The target is a DUF960 domain-containing protein from Lachnospiraceae, possibly a single domain of it.

Target sequence: MKIQRYMTKGIQENLPIQLQFALWELQMNLRATEKDIDYLQVYRLSTIVKDSKTFQVIHHEAEKPKYSAVYCLEAEISVKDKIYIITDNYEDSLVETMLFASEY

Starting minibinder sequence: QKKNISANFSLKVRVFDIDGDLPVFVFLQFGDDVSEELKEELLELVVEIIELARDILDEWRKNGYKEDPDEVIRKIQQAVEQKLEDFLQ

Predicted complex (target, then binder):
Amino acid sequence: MKIQRYMTKGIQENLPIQLQFALWELQMNLRATEKDIDYLQVYRLSTIVKDSKTFQVIHHEAEKPKYSAVYCLEAEISVKDKIYIITDNYEDSLVETMLFASEY
Amino acid sequence: QKKNISANFSLKVRVFDIDGDLPVFVFLQFGDDVSEELKEELLELVVEIIELARDILDEWRKNGYKEDPDEVIRKIQQAVEQKLEDFLQ
Repeated sequence: MKIQRYMTKGIQENLPIQLQFALWELQMNLRATEKDIDYLQVYRLSTIVKDSKTFQVIHHEAEKPKYSAVYCLEAEISVKDKIYIITDNYEDSLVETMLFASEY
Repeated sequence: QKKNISANFSLKVRVFDIDGDLPVFVFLQFGDDVSEELKEELLELVVEIIELARDILDEWRKNGYKEDPDEVIRKIQQAVEQKLEDFLQ
């Protein structure tokens, strides 16, 4: 089974590279640790400010089976948005595509 | 005093080299029966852990990266373990 990973042009142009990396790390960890995962993985990006510092928070959620995790990093520029990683199954490959929910 | 908290979560700290920035990522996964109150407490803990790790990495940078990277990572891990122990006591 080959896994191929793609991002939309919107992601490539508008999502900071740190967050692209973080979301792929979350997705890869999910596949490495869970027996079965939902085809639709939702990553909700939010911001926390503490002591004049900005933190990027990523809530990773899925429904079937239920999954919930949080990823947090200090960021100079933070993003508030909803991002999907969607899995499409093909005969000999599995394709994961990262896109903004607004692109879906 | 130690809290009677179920160990229904996992927390890992990783440092990556992305264009020399060395971002600190805290991966927090919830198990079953984690209350919303505990999730909020854990998020605050995660922020504290990032700040702690960032301080250690910034000191390493200010000193010209003289310490072995593996030693710096171990220092971060030890500090995180202490923070977790204090949280769970």

Nothing here was tested at the bench, so every structure and every effect on binding is a model's prediction.

The first variant was Gln29Glu, and its predicted interface was about as stable as the starting one. Gln29, on the binder's second strand, rested against the target's Tyr67. Glutamate kept that contact and added a hydrogen bond to the same residue, but the bond brought no evident gain, and the starting design remained the best design so far.

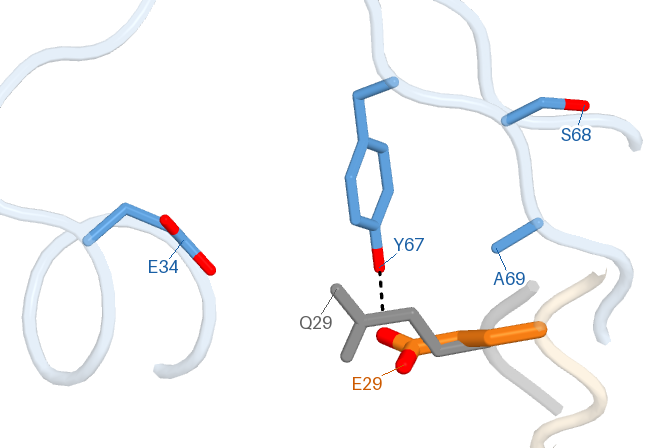
Gln29Glu, with the old side chain in gray, the new one in orange, and the target's Glu34, Tyr67, Ser68 and Ala69 in blue. Throughout, dashed lines are the polar contacts of just the one model drawn; the discussion ignores those that don't recur across predictions.

With Leu43Ala + Arg54Tyr, the binder was predicted to hold the target far less firmly. Both positions lie on the binder's first helix, where Leu43 had touched the target's Val70 and Arg54 had formed a salt bridge with its Glu74. The variant could not be placed reliably on the target. Losing hydrophobic bulk or losing the charge could each have hurt, and the two cannot be separated here.

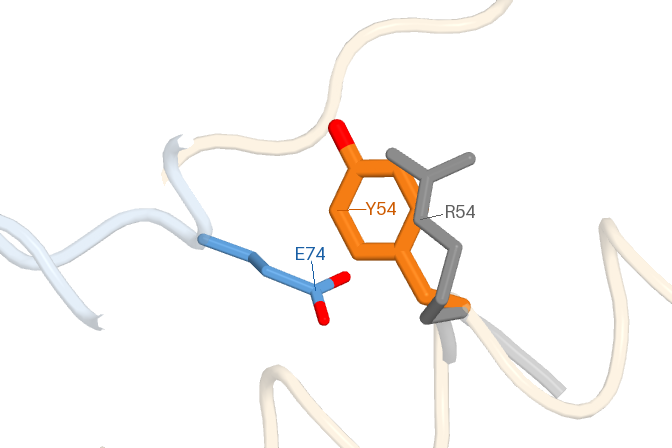
Arg54Tyr near the target's Glu74, with the variant laid onto the earlier design's pose.

Under Arg14Tyr, the modelled interface became neither stronger nor weaker. Arg14, on the binder's first strand, had made a salt bridge with the target's Glu25, whereas tyrosine found no lasting partner. That salt bridge therefore seemed dispensable, though the mutation offered no reason to keep it.

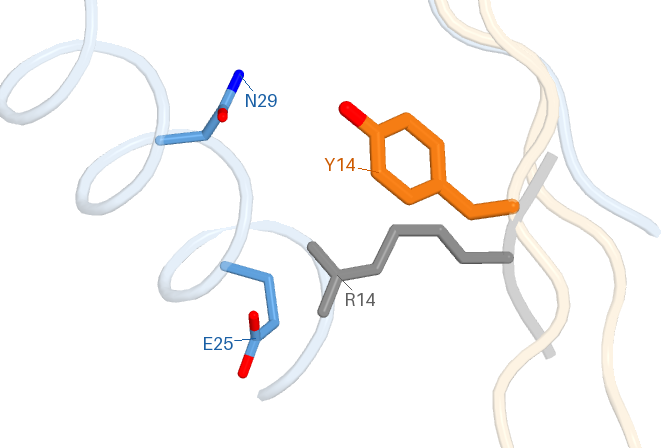
Arg14Tyr with the target's Glu25 and Asn29.

Predicted affinity following Leu28Lys turned out much lower. Leu28 sat in the binder's second strand, its backbone hydrogen-bonded to that of the target's Val70, pairing the two strands. With lysine, the binding mode became uncertain. Lysine has the same backbone groups, so the likely trouble was a charged side chain where the strand needed a nonpolar one.

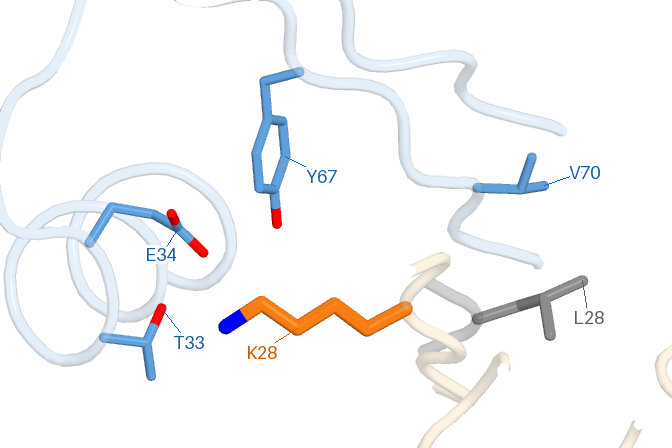
Leu28Lys laid onto the earlier design's pose, with the target's Thr33, Glu34, Tyr67 and Val70.

Leu28His was predicted to make the binder stick less tightly. Again no trustworthy arrangement emerged to replace the pairing with the target's Val70. Histidine is polar but mostly uncharged, which may explain why it cost less than lysine while still falling short of leucine.

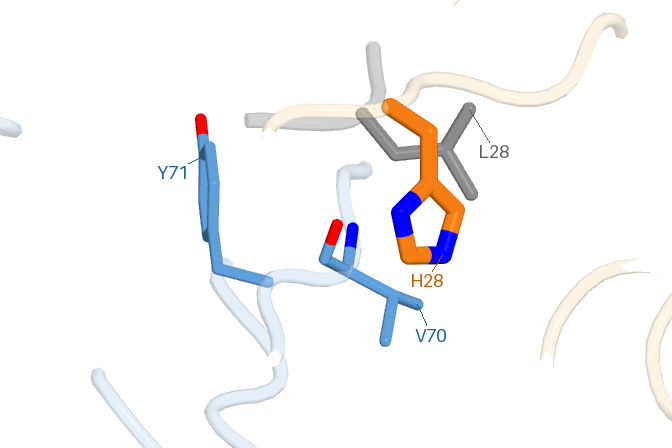
Leu28His with the target's Val70 and Tyr71.

After Ile50Tyr, the computed interface was plausibly less stable. Ile50, on the first helix, had nestled against the target's Phe55, Cys72 and Leu73. The tyrosine variant's position on the target was uncertain, so no new contacts could be trusted. A large ring with a hydroxyl probably fitted poorly in a nonpolar site suited to isoleucine.

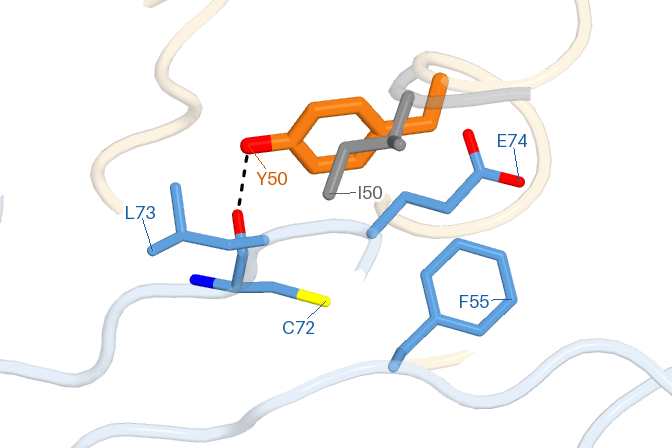
Ile50Tyr with the target's Phe55, Cys72, Leu73 and Glu74.

With Val47Ile, the modelled binder held the target about as firmly as before. Val47, a helical turn from Ile50, lay against the target's Lys50 and Phe55. Isoleucine kept Phe55 and exchanged Lys50 for Ile48, apparently an even trade, and the mutation was not kept.

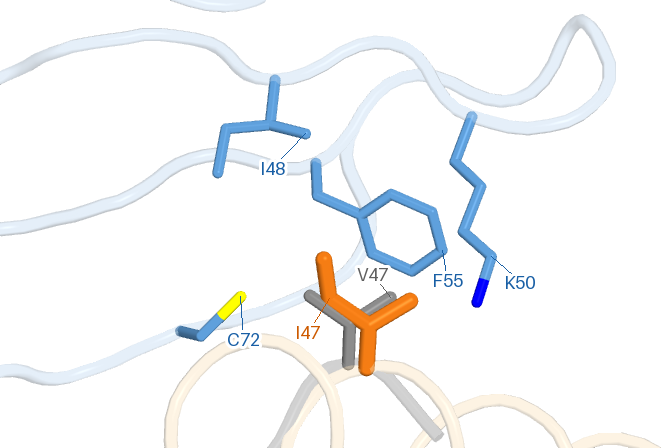
Val47Ile with the target's Ile48, Lys50, Phe55 and Cys72.

Pro23Arg left the predicted interface neither stronger nor weaker. In this loop just before the binder's second strand, neither proline nor arginine made steady contact with the target. The nearby backbone hydrogen bond from binder Val26 to target Cys72 dropped out without an evident penalty. The starting design still stood.

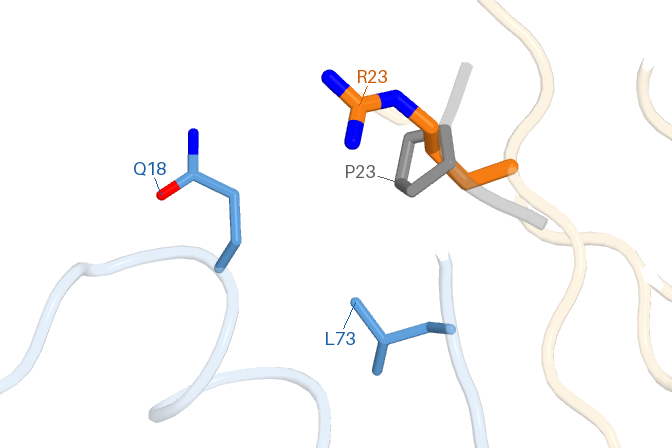
Pro23Arg with the target's Gln18 and Leu73.

Computed affinity following Leu28Ile came out higher, and this variant became the best design so far. The backbone bond to the target's Val70 persisted. Elsewhere, binder Phe30 gained contact with target Ala69, while binder Phe25 lost target Ala22. Isoleucine is nonpolar, unlike the lysine and histidine tried here, and its branch at the beta carbon favors an extended backbone, so it may have steadied the pairing strand.

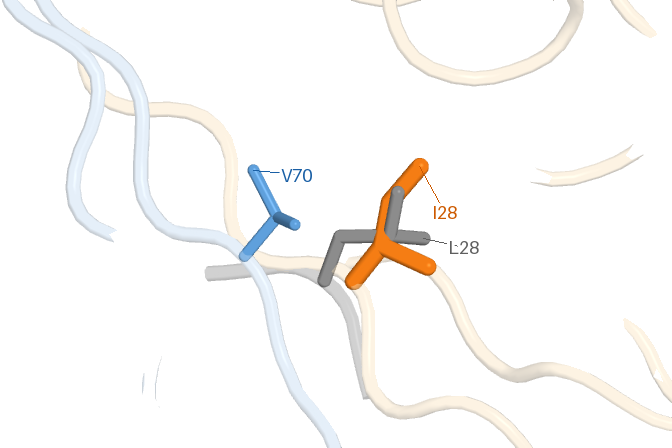
Leu28Ile with the target's Val70.

Added to that design, Val47Leu was expected to make the binder stick less tightly. Leucine touched the target's Lys50 and Phe55 just as valine had, but binder Glu51 lost its salt bridge to that lysine. Since the equally large isoleucine had been tolerated, shape seemed a likelier cause than size, with leucine's more distant branch perhaps displacing the lysine.

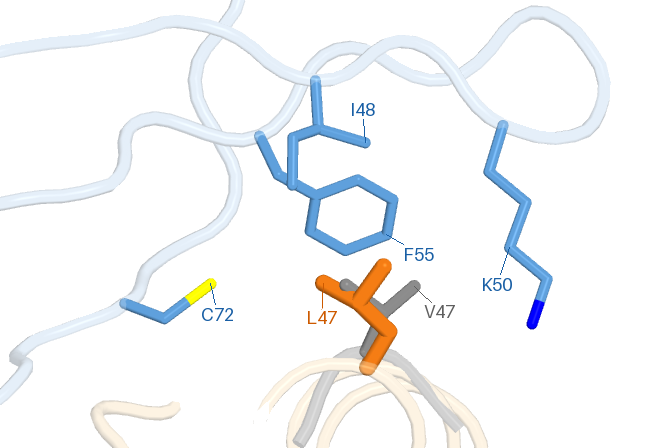
Val47Leu with the target's Ile48, Lys50, Phe55 and Cys72.

The predicted interface after Lys39Tyr was far less stable. Lys39, early in the first helix, had only grazed the target's Ser68, and tyrosine instead leaned on its Val70. The binder's Phe16, Ile18 and Phe25 gained contacts, but Phe27 lost target Ala69, Leu43 lost target Val57, and the bridge from Glu51 to target Lys50 disappeared. The ring may have found its contact at the expense of the wider fit.

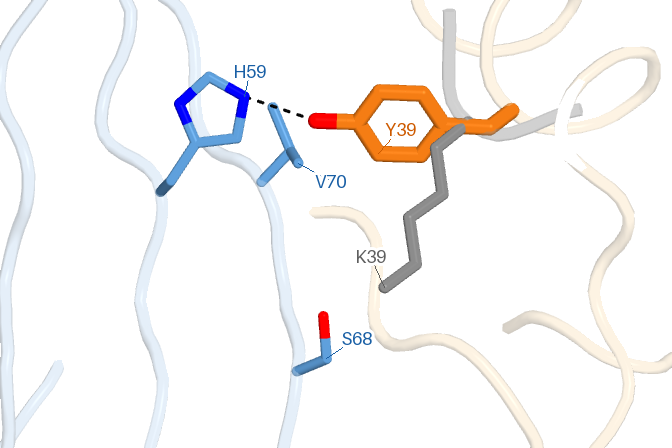
Lys39Tyr with the target's His59, Ser68 and Val70.

With Ile50Asn, the binder was modelled as holding the target far less firmly. Isoleucine had touched the target's Phe55, Cys72, Leu73 and Glu74, whereas asparagine merely brushed Leu73 and Glu74. Binder Phe30 also lost its packing against target Ser68 and Ala69, and gains around the preceding loop did not compensate. Like tyrosine, a polar amide seemed a poor substitute for aliphatic bulk here.

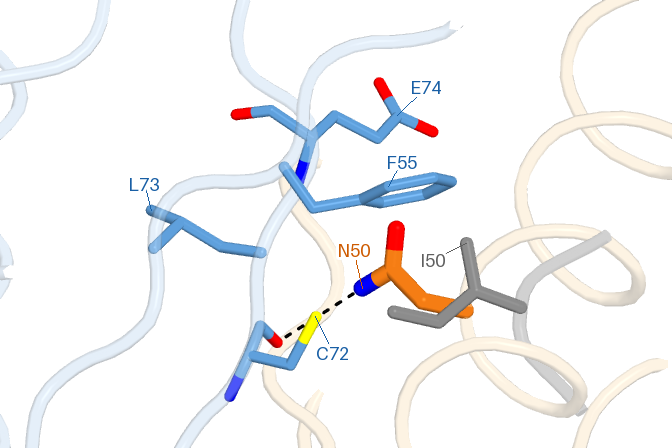
Ile50Asn with the target's Phe55, Cys72, Leu73 and Glu74.

Under Gln29Lys + Leu43Val, the predicted interface became stronger, and both mutations joined Leu28Ile in the best design so far. Lysine lay against the target's Tyr67 as glutamine had. Leu43 had been touching target Ile48 and Val57, while valine met Val70, and binder Val47 now reached Ile48. The smaller side chain may have let the helix settle better, and lysine may have suited the nearby target Glu34, but neither mutation was tried alone.

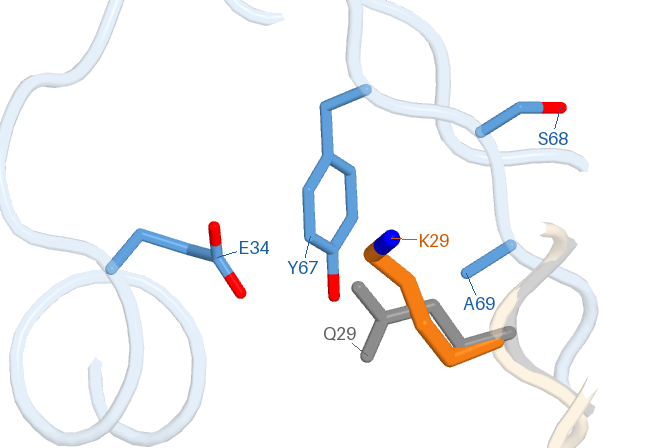
Gln29Lys with the target's Glu34, Tyr67, Ser68 and Ala69.

Modelled affinity following Phe30Thr + Ile50Val turned out much lower. Phe30, on the second strand, had covered the target's Ser68, Ala69 and Val70. Threonine kept the backbone bond to Ser68 and added further hydrogen bonds to it, but gave up that packing. Val50 kept target Phe55 and Cys72 and exchanged Leu73 for Glu74. New salt bridges, from binder Lys29 to target Glu34 and binder Lys39 to target Glu61, did not rescue the variant. Lost nonpolar surface was the likely cause, though the blame cannot be divided between the mutations.

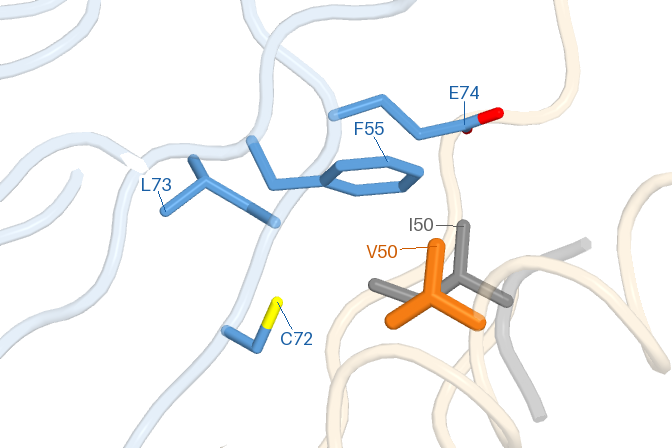
Ile50Val with the target's Phe55, Cys72, Leu73 and Glu74.

Lys39Asn was predicted to make the binder stick far less tightly. In the best design so far, Lys39 hydrogen-bonded to the target's Ser68. The shorter asparagine made no lasting contact, the binder shifted on the target, and its Phe30 lost packing against Ser68 and Ala69. Together with the tyrosine result, this suggested that lysine's long, flexible, charged side chain helped to seat this end of the interface.

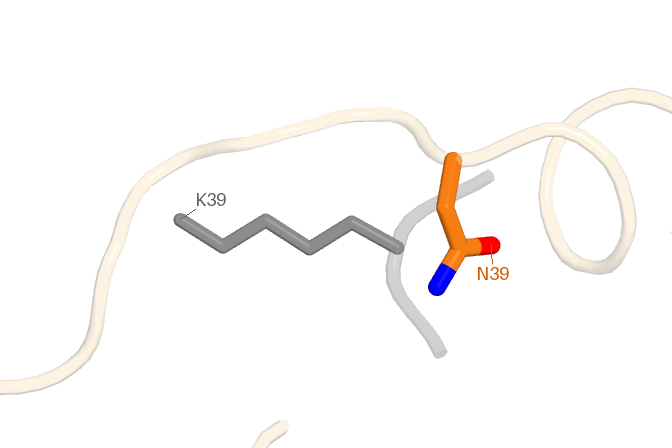
Lys39Asn, with the old binder laid onto the new pose and no target residue close enough to be drawn.

After Phe25Val, the computed interface was plausibly more stable, and the mutation was carried into the best design so far. Phe25, near the start of the second strand, had touched the target's Tyr71 and Leu73, and valine kept only Tyr71. The contacts did not explain the gain. As at position 28, a beta-branched residue may simply have suited the strand better.

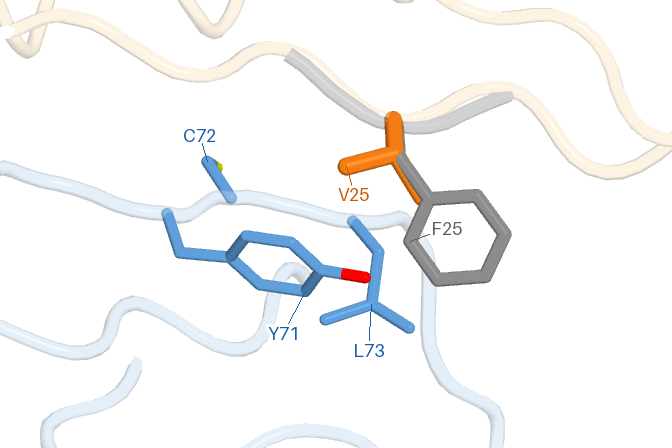
Phe25Val with the target's Tyr71, Cys72 and Leu73.

With Phe16Lys + Val47Ile, the binder was expected to hold the target about as firmly, and neither mutation was kept. In the loop after the first strand, Phe16 had only skimmed the target's Glu25, and lysine formed a salt bridge with it. Ile47 retained target Ile48 and Phe55 but lost Lys50. Val47Ile had been neutral earlier, so the new bridge probably added little, echoing the result for Arg14.

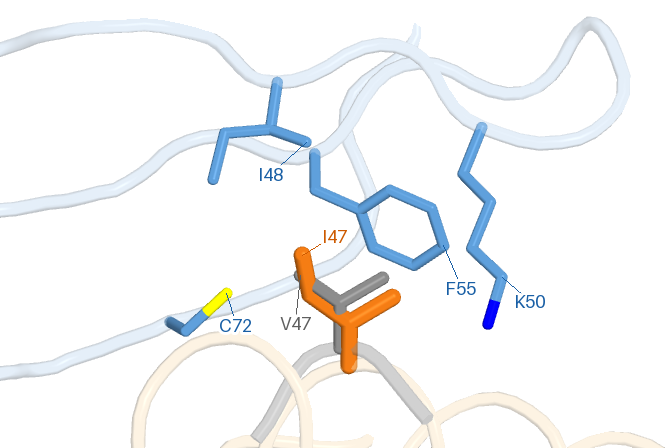
Val47Ile with the target's Ile48, Lys50, Phe55 and Cys72.

Under Phe27Gln, the modelled interface became much weaker. From the middle of the second strand, Phe27 had reached the target's helical Leu26 as well as Ala69 and Tyr71 on its strand. Glutamine kept only Tyr71. Binder Val25 lost its own contact with Tyr71 and Arg14 lost its bridge to target Glu25, although Lys29 gained one to target Glu34. A flexible amide presumably could not fill the hydrophobic space the ring had occupied.

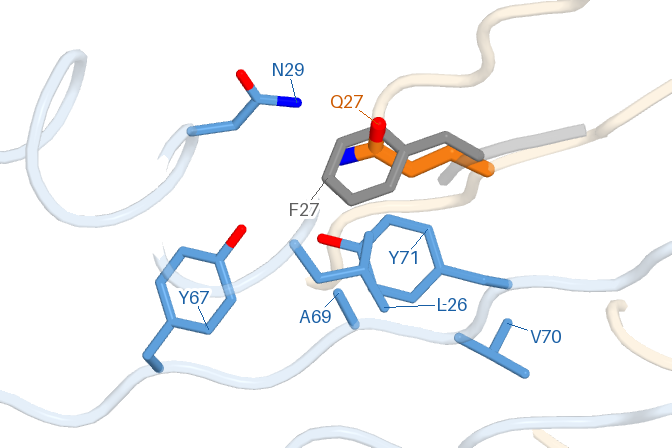
Phe27Gln with the target's Leu26, Asn29, Tyr67, Ala69, Val70 and Tyr71.

Predicted affinity following Val43His turned out far lower. In the best design so far, Val43 touched both Val57 and Val70 of the target. Histidine kept only Val70, and farther along the helix binder Glu51 came away from target Phe55. A bulkier, polar ring probably sat badly among these nonpolar side chains.

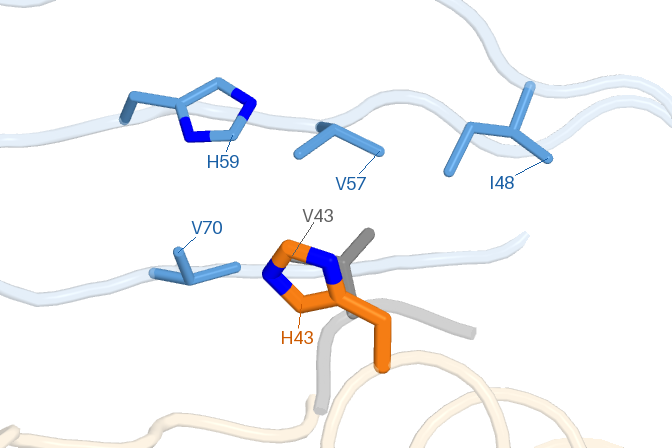
Val43His with the target's Ile48, Val57, His59 and Val70.

The best design overall carried Phe25Val + Leu28Ile + Gln29Lys + Leu43Val. It was predicted to bind far better than the starting design, and its interface was modelled with confidence.

Final sequence: QKKNISANFSLKVRVFDIDGDLPVVVFIKFGDDVSEELKEELVELVVEIIELARDILDEWRKNGYKEDPDEVIRKIQQAVEQKLEDFLQ

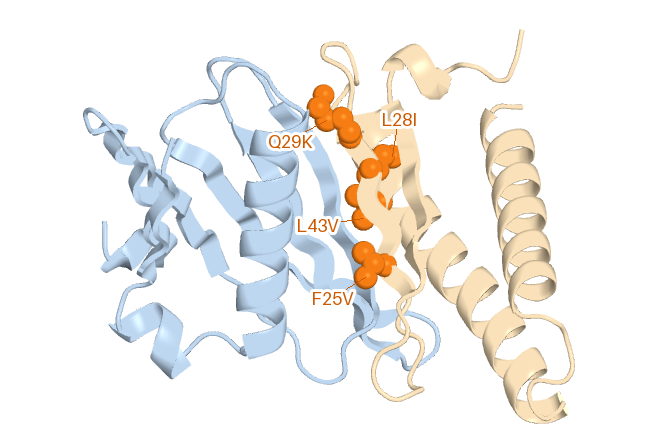
The final complex, with the target in pale blue, the binder in pale orange and the side chains that differ from the start as orange spheres.

For this target, the predictions favored a binder strand paired with the target's own, through backbone hydrogen bonds from binder positions 26, 28 and 30 to target Cys72, Val70 and Ser68. Valine at 25 and isoleucine at 28, both nonpolar and beta-branched, suited that strand, while lysine or histidine at 28 did not. Phenylalanine at 27, against the target's Leu26, Ala69 and Tyr71, was worth keeping. So, probably, was phenylalanine at 30, although it was only replaced alongside another mutation.

On the binder's helix, the predictions favored compact aliphatic side chains facing the target's Ile48, Phe55, Val57, Val70 and Cys72: valine at 43, valine or isoleucine at 47, and isoleucine at 50. Histidine at 43, leucine at 47, and tyrosine or asparagine at 50 were choices to avoid. Lysine at 39, reaching target Ser68, was preferred to either replacement. Binder positions 14, 23 and 29, and probably 16, were more forgiving, and extra hydrogen bonds or salt bridges gave no clear predicted benefit, least of all when they came with a loss of hydrophobic packing.